Scientist: The target is a DNA-packaging protein from Eubacteriales, possibly a single domain of it: MLEKIKLSMRITHNKLDYDISANIDACLCDLTRVGVVTAEKENDPLIIKSAELYCKWQYNYDGGAERYERAYVALRDSLSLCGDYNAK

The starting antibody Fv, numbered sequentially along its heavy (H:) and light (L:) chains, is: VH: QVQLVQSGAEVKKPGSSVKVSCKASGGTLNNYKIGWVRQAPGQGLEWVGSVFPLRGSTNYARKFQGRVTITADKSSNIAYMELTSLRFEDTAVYYCARMEKYPPGPGQGIRDYGLGVWGQGTTVTVSS VL: QSALTQPPSASGSPGQSVTISCTGTYNDGIDLDYVSWYQQHAGKVPKLMIFEVSKRPSGVPDRFSGSKSGNTASLTVSGLQAEDEADYYCSSIDLKDQATVFGGGTKLTVL

In silico complex, binder last:
């Protein structure tokens, strides 16, 4: 997951790996908080997309933080209602 | 308020293994990186490694790579540290601690900022 | 041997200020922007006093302050009190390993 997030943000070095990993972790915590199942889904395209949007929001990628926040919240809330992604 | 309660003291022979447990009460471990820090008698603090229970991702200090396994059982709210091929110099107090998080500001992301909650420590003695 | 170097001891009289240094090496990938400071009284568990160079957790008195310049971070204890007598450890992140590292510790004595 980390390498895919770095690629989407055009990061080619390792100096932010510690921070980006912490934000991926924070994203998965927030997904779990609203009932999205994340266990064994680190390769799931929509879980990866959620983490990408979350990190672009948190780091204000290309000055688009508000757009990425809205996109993240919309995807997160949609997944929480989807039977393939929720605990029930 | 979260408390971390560790398993009791252990006396082990060289070449054996030890598994220390760390159970949280008053909160969950699952959303936090859980670190393990040791302190040999009269010595300083030394990082052993960590686990993030929600992902199962681990980080081990180079010194312990190949001898340490850090795990978590999300359902029981317990983290474990297992150290193998014990040596006399592994005699220490072993602490678990929770890594705290905060947002430093806009555009800076979320950061892990320090070990804010500590277990009481587990004394491991390696002796013949 | 730690990649973060602290003096083994420091001392001061009540009411004075004492500064404890924590020096990294640039070649080891240590990022002092992540520096934390821990206080440990004899026989007790460590307590987080400073994080991210200069920030204090809730409940830590403002007489504890942190700073950095170049490859050296500093903890300053002003208005020194008897209960400040303890061991102090700096900590940061080794970016190569994405791992925590501790300094060797400084024994602070209040005279």
């Amino acid at each position: 997951m980390l390498e895919k997030i770095k690629l989407s943000m055009r990061i080619t070095h390792n100096k932010l790996d510690y921070d980006i990993s912490a934000n991926i972790d924070a994203c998965l915590c927030d997904l779990t908080r609203v009932g999205v199942v994340t266990a064994e889904k680190e390769n799931d395209p929509l879980i990866i997309k959620s983490a990408e949007l979350y990190c672009k929001w948190q780091y204000n990628y290309d000055g688009g933080a508000e757009r990425y926040e809205r996109a993240y919240v919309a995807l997160r809330d949609s997944l929480s209602l989807c039977g393939d992604y929720n605990a029930k | 308020q979260v408390q971390l309660v560790q398993s009791g003291a252990e006396v082990k022979k060289p070449g054996s293994s030890v598994k220390v447990s760390c159970k949280a009460s008053g909160g969950t471990l699952n959303n936090y990186k859980i670190g393990w820090v040791r302190q040999a008698p009269g010595q300083g603090l030394e990082w052993v490694g960590s686990v993030f229970p929600l992902r199962g991702s681990t980080n081990y200090a180079r010194k312990f790579q190949g001898r340490v396994t850090i795990t978590a059982d999300k359902s029981s709210n317990i983290a474990y540290m297992e150290l193998t091929s014990l040596r006399f110099e592994d005699t220490a107090v072993y602490y678990c601690a929770r890594m705290e998080k905060y947002p430093p500001g806009p555009g800076q992301g979320i950061r892990d900022y320090g070990l804010g909650v500590w277990g009481q420590g587990t004394t491991v003695t390696v002796s013949s | 041997q730690s990649a973060l170097t602290q003096p083994p001891s420091a001392s001061g009289s009540p009411g004075q200020s004492v500064t404890i240094s924590c020096t990294g090496t640039y070649n080891d990938g240590i990022d002092l922007d992540y520096v934390s400071w821990y206080q440990q009284h004899a026989g007790k568990v460590p307590k987080l006093m400073i994080f991210e160079v200069s920030k204090r957790p809730s409940g830590v008195p403002d007489r504890f302050s942190g700073s950095k310049s170049g490859n050296t971070a500093s903890l300053t204890v002003s208005g020194l009190q008897a209960e400040d007598e303890a061991d102090y450890y700096c900590s940061s992140i080794d970016l190569k390993d994405q791992a925590t590292v501790f300094g060797g510790g400084t024994k602070l004595t209040v005279l």

Colleague: Every complex here is a model, and the binding outcomes are predicted from those models, not measured.

Scientist: What happens with H:N31F and H:Y113Q together?

Colleague: Computed binding goes up sharply, and this variant becomes the best design so far. In CDR-H1, H:N31 rests against the target's C29, while phenylalanine also covers T32, plausibly burying more nonpolar surface. H:113 has no steady contact either way. Elsewhere, H:R111 gains a salt bridge to the target's D19 and H:D112 a hydrogen bond to its Y18. This comparison cannot separate the two replacements.

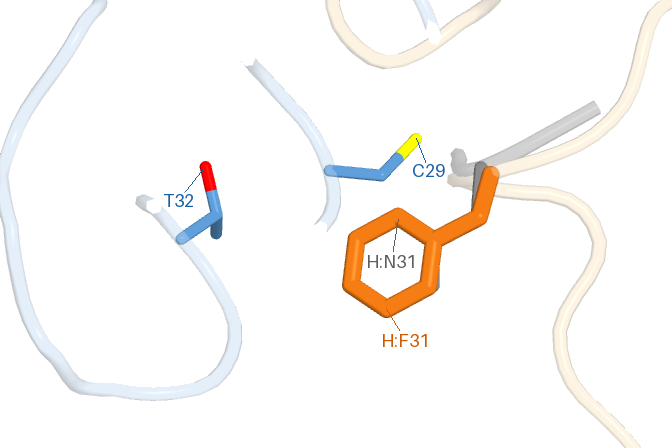
H:N31F beside C29 and T32, with the old side chain gray, the new one orange and target residues blue. The close-ups each come from a single predicted structure, whose polar contacts are dashed; the text follows the consensus of the predictions, so the two can differ.

Scientist: Building on that, what about H:G109K?

Colleague: It is a much poorer predicted binder and is dropped. In CDR-H3, H:G109 forms a backbone-to-backbone hydrogen bond with Q58. Lysine lies against D19 and Y59 but loses that bond, which may depend on glycine's flexibility.

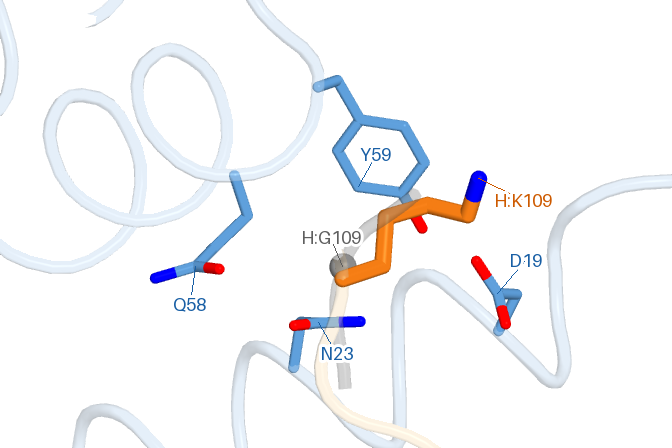
H:G109K with target residues D19, N23, Q58 and Y59.

Scientist: And L:Y34V, in CDR-L1?

Colleague: That is computed to be strongly unfavorable, so tyrosine stays. It sits against Y18 and D19 and hydrogen-bonds to D19. Valine, short and nonpolar, keeps no steady contact.

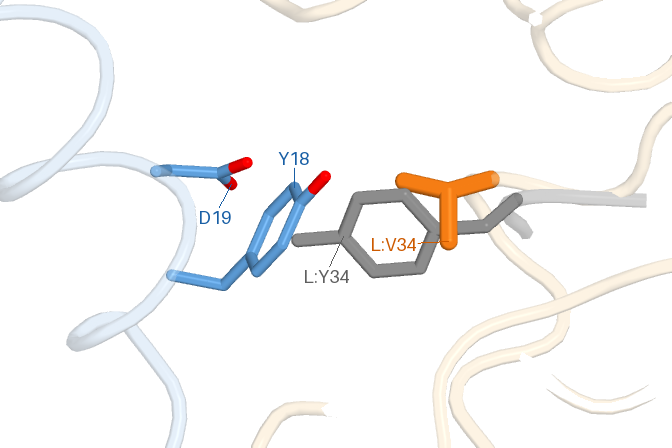
L:Y34V near the target's Y18 and D19.

Scientist: How does H:L54F fare with H:G107I?

Colleague: Computed binding falls steeply, and neither is kept. In CDR-H2, phenylalanine meets the same L28, C29 and T32 as leucine, but nearby H:F52 loses C29, which suggests crowding. H:107 only grazes the area around Q58 as either residue. Either replacement could be responsible.

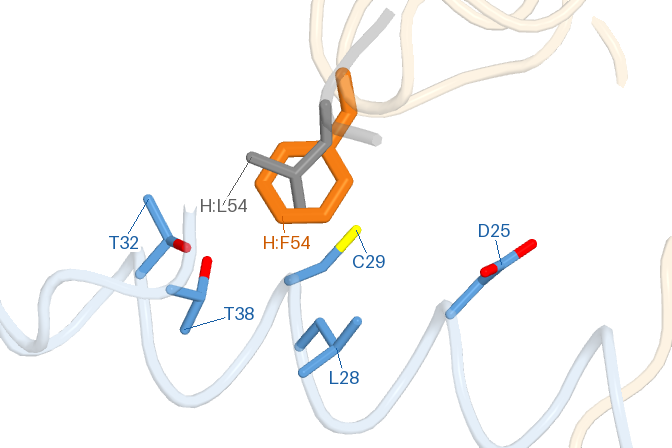
H:L54F with the target's L28, C29 and T32.

Scientist: What about H:F52V with L:L95F?

Colleague: The pair is predicted to destabilize the complex greatly and is discarded. The H:F52 ring covers D25 and C29, whereas valine hardly reaches D25, and H:L54 also loses C29 and T32. L:F95 settles against Y18, which leucine only brushes. The lost packing probably outweighs that gain.

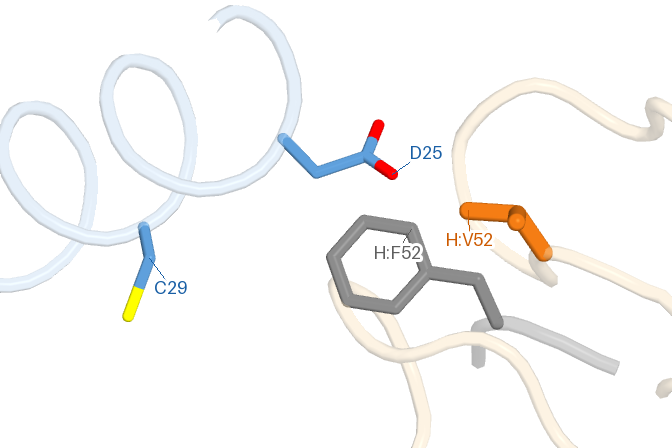
H:F52V beside target residues D25 and C29.

Scientist: What does H:G107Y do alone?

Colleague: Computed binding is essentially unchanged, so glycine stays. Tyrosine reaches N60 and A65, where glycine merely skims Q58, Y59 and N60. Added contact at this edge brings no evident benefit.

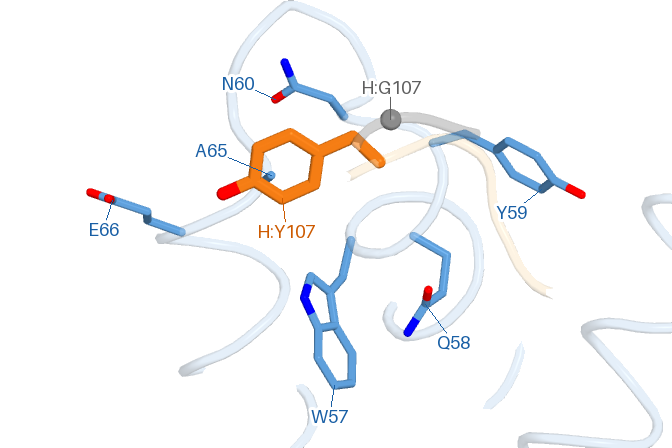
H:G107Y with the target's Q58, Y59, N60 and A65.

Scientist: And H:F31Q combined with L:Y34T?

Colleague: This is a far poorer predicted binder, and it is set aside. It removes the ring on C29 and T32 along with the tyrosine bonded to D19. The model finds no reliable pose, so the new contacts are unknown.

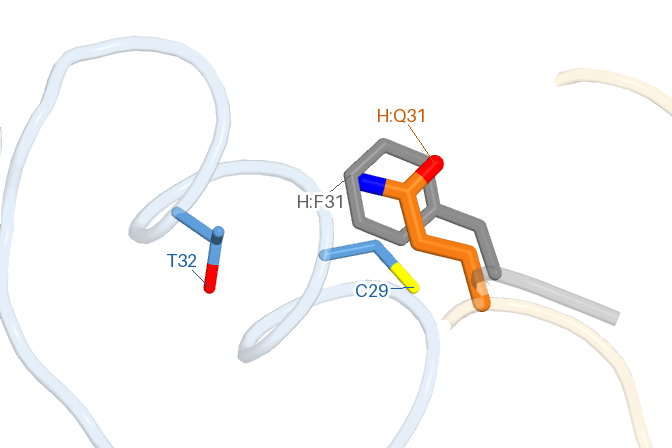
H:F31Q with target residues C29 and T32.

Scientist: Suppose H:G107Y is paired with H:L54I?

Colleague: Computed binding goes down, and both are dropped. H:Y107 again meets N60 and A65, while isoleucine keeps L28 and T32 but loses C29. Since H:G107Y alone is neutral, the likely cause is isoleucine, whose earlier branching may fit less well than leucine's.

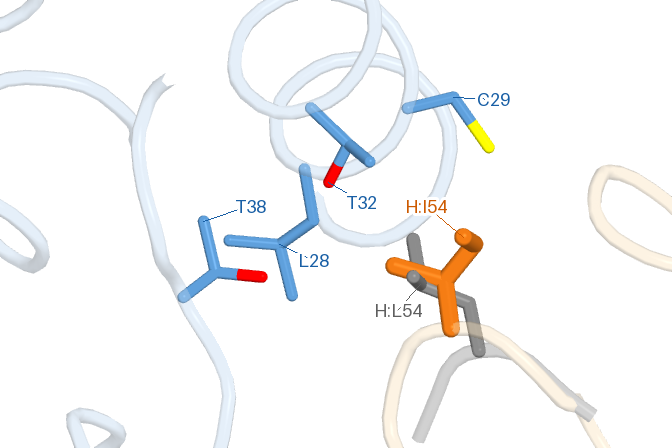
H:L54I near the target's L28, C29 and T32.

Scientist: What comes of L:Y34R?

Colleague: It is predicted to stabilize the complex and joins the best design so far. Tyrosine's packing and hydrogen bond give way to a salt bridge with D19, while H:R111 loses its own bridge there. With valine's result, this suggests the position needs a long side chain able to bond to the carboxylate.

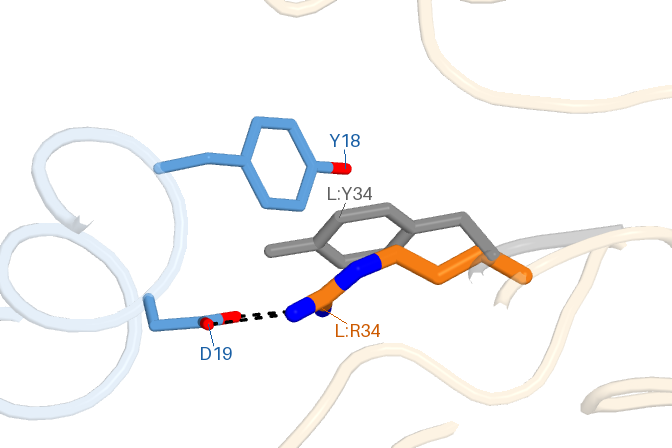
L:Y34R beside the target's Y18 and D19.

Scientist: With that arginine in place, what about L:Q98F?

Colleague: Computed binding drops markedly, so glutamine remains. In CDR-L3, it only brushes D17 and Y18, while phenylalanine presses against both. The contacts don't explain the loss, though a nonpolar ring may be a poor neighbor for charged D17.

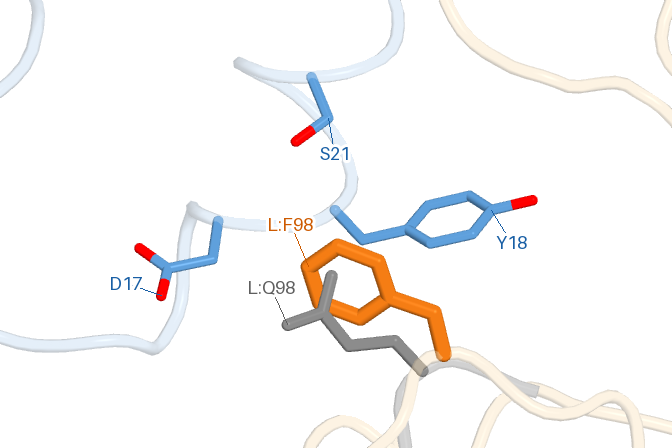
L:Q98F with target residues D17, Y18 and S21.

Scientist: How about H:K33P with H:I110V?

Colleague: They are computed to be very unfavorable and are not retained. Proline gives up the hydrogen bond from H:K33 to Y18 and may distort CDR-H1. Valine preserves the backbone hydrogen bond from H:110 to N23 and adds contact with A26. Proline is the likelier cause, though it isn't isolated.

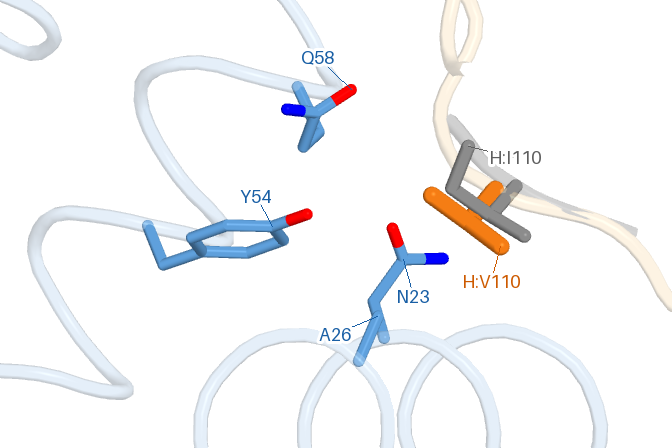
H:I110V among the target's N23, A26, Y54 and Q58.

Scientist: What if H:F31N restores the starting residue?

Colleague: Computed binding goes down sharply, so phenylalanine stays. Without its ring over C29 and T32, no dependable pose emerges. H:Q113 is still present, which supports H:F31 as the main source of the first gain.

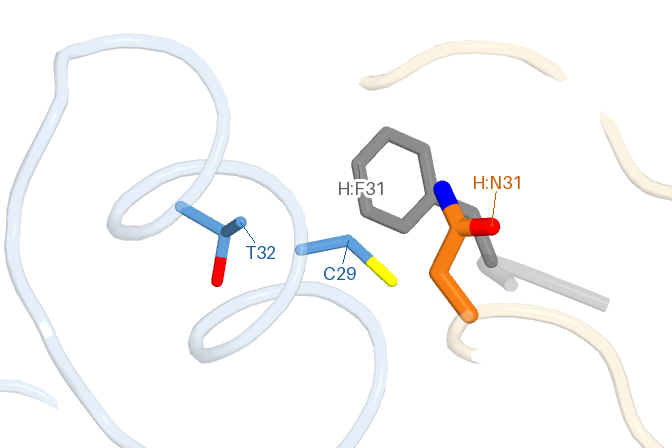
H:F31N with the target's C29 and T32.

Scientist: And H:K101R together with H:P103K?

Colleague: This is a better predicted binder and becomes the best design so far. Neither original CDR-H3 residue has a steady contact. Now H:R101 skims A22, D25 and C29, H:K103 hydrogen-bonds to Q58, and H:I110 nestles against N23, A26 and Q58. The loop seems better seated, but the credit can't be divided.

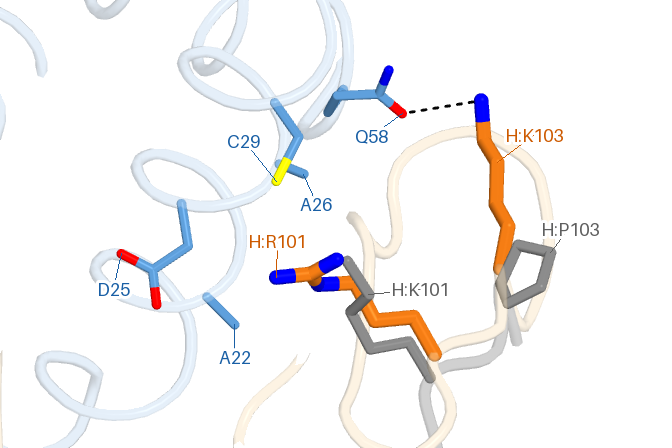
H:K101R and H:P103K with target residues A22, D25, A26, C29 and Q58.

Scientist: From there, what do H:F52Y and H:G107N do?

Colleague: They are predicted to destabilize the complex severely and are dropped. Tyrosine hydrogen-bonds to the D25 backbone but loses phenylalanine's contact with C29. Asparagine bonds to N60, yet H:G109 loses its bond to Q58 and H:I110 its packing on N23 and A26. The new bonds apparently don't repay those losses.

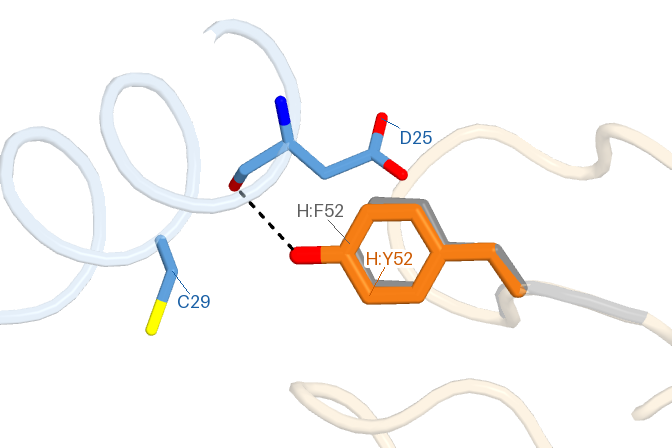
H:F52Y near the target's D25 and C29.

Scientist: What about H:F31I with H:R101Y?

Colleague: Computed binding is much lower, and neither carries forward. Isoleucine holds C29 but misses T32, and tyrosine loses arginine's light contacts, including acidic D25. This fits a need for a broad ring at H:31, though both replacements may contribute.

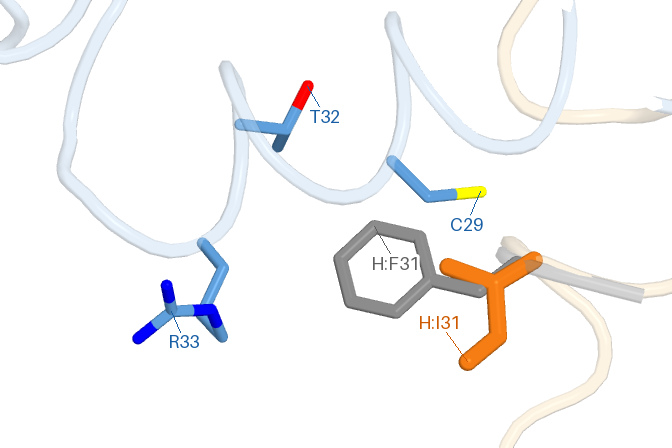
H:F31I with target residues C29, T32 and R33.

Scientist: How does H:I110W compare?

Colleague: Predicted binding stays about level, so isoleucine remains. Tryptophan retains the backbone bond to N23 and the packing on N23 and A26, trading Q58 for packing and a hydrogen bond with Y54. There seems to be room for bulk, but no reward.

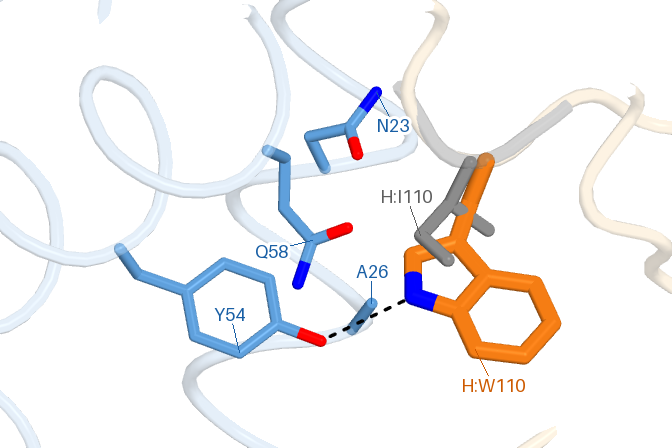
H:I110W among the target's N23, A26, Y54 and Q58.

Scientist: And H:G107A with H:D112G?

Colleague: The combination is computed to be highly unfavorable and is discarded. Glycine removes the hydrogen bond and packing between H:D112 and Y18, while alanine just grazes W57. The pose shifts, and H:K103 and H:I110 lose Q58. Since H:107 tolerates tyrosine in an earlier design, losing the aspartate is the likelier cause.

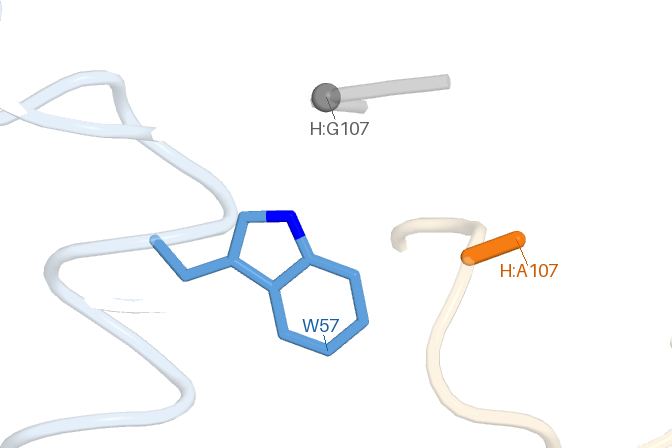
H:G107A near the target's W57, with the old binder laid onto the new pose.

Scientist: What about H:L54F with H:I110T?

Colleague: Computed binding declines steeply, and both are dropped. H:F54 covers the same residues as leucine, and again H:F52 loses C29. The smaller, polar threonine keeps the backbone bond to N23 but none of isoleucine's packing. Both changes could plausibly hurt.

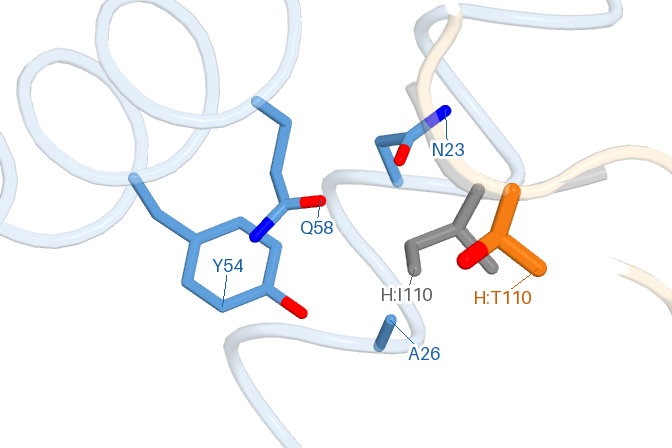
H:I110T with target residues N23, A26, Y54 and Q58.

Scientist: Which design is best overall?

Colleague: The one carrying H:N31F, H:K101R, H:P103K, H:Y113Q and L:Y34R, a far better predicted binder than the start, with a confidently modeled interface: VH: QVQLVQSGAEVKKPGSSVKVSCKASGGTLNFYKIGWVRQAPGQGLEWVGSVFPLRGSTNYARKFQGRVTITADKSSNIAYMELTSLRFEDTAVYYCARMERYKPGPGQGIRDQGLGVWGQGTTVTVSS VL: QSALTQPPSASGSPGQSVTISCTGTYNDGIDLDRVSWYQQHAGKVPKLMIFEVSKRPSGVPDRFSGSKSGNTASLTVSGLQAEDEADYYCSSIDLKDQATVFGGGTKLTVL

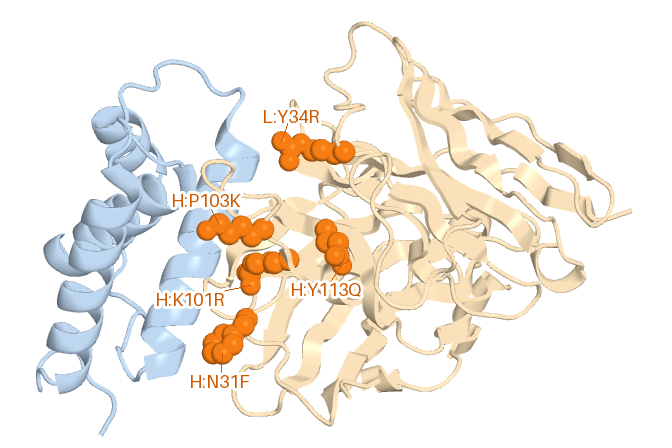
The final complex, with the target pale blue, the binder pale orange and side chains that differ from the start as orange spheres.

Scientist: So what does this target want from a binder?

Colleague: The predictions favor closely fitted nonpolar side chains over the target's helical patch of L28, C29 and T32: phenylalanine at H:31 and H:52, and leucine at H:54. They favor positive partners for its acidic residues, with L:R34 at D19 and H:R55, which no variant tests, at D25 and E42.

In the models, Y18 takes hydrogen bonds from H:K33 and H:D112, with L:I93 and L:Q98 packed against it. Q58 bonds to H:K103 and the backbone of H:G109, while a sizable hydrophobic residue at H:110 covers N23 and A26.

The predictions argue against small or polar residues at H:31, short ones at L:34, lysine at H:109 and phenylalanine at L:98. Reshaping H:52 or H:54, or removing Y18's bonding partners, also looks costly, though that evidence comes from paired replacements. Extra bulk at H:107 or H:110 adds contacts without improving computed binding.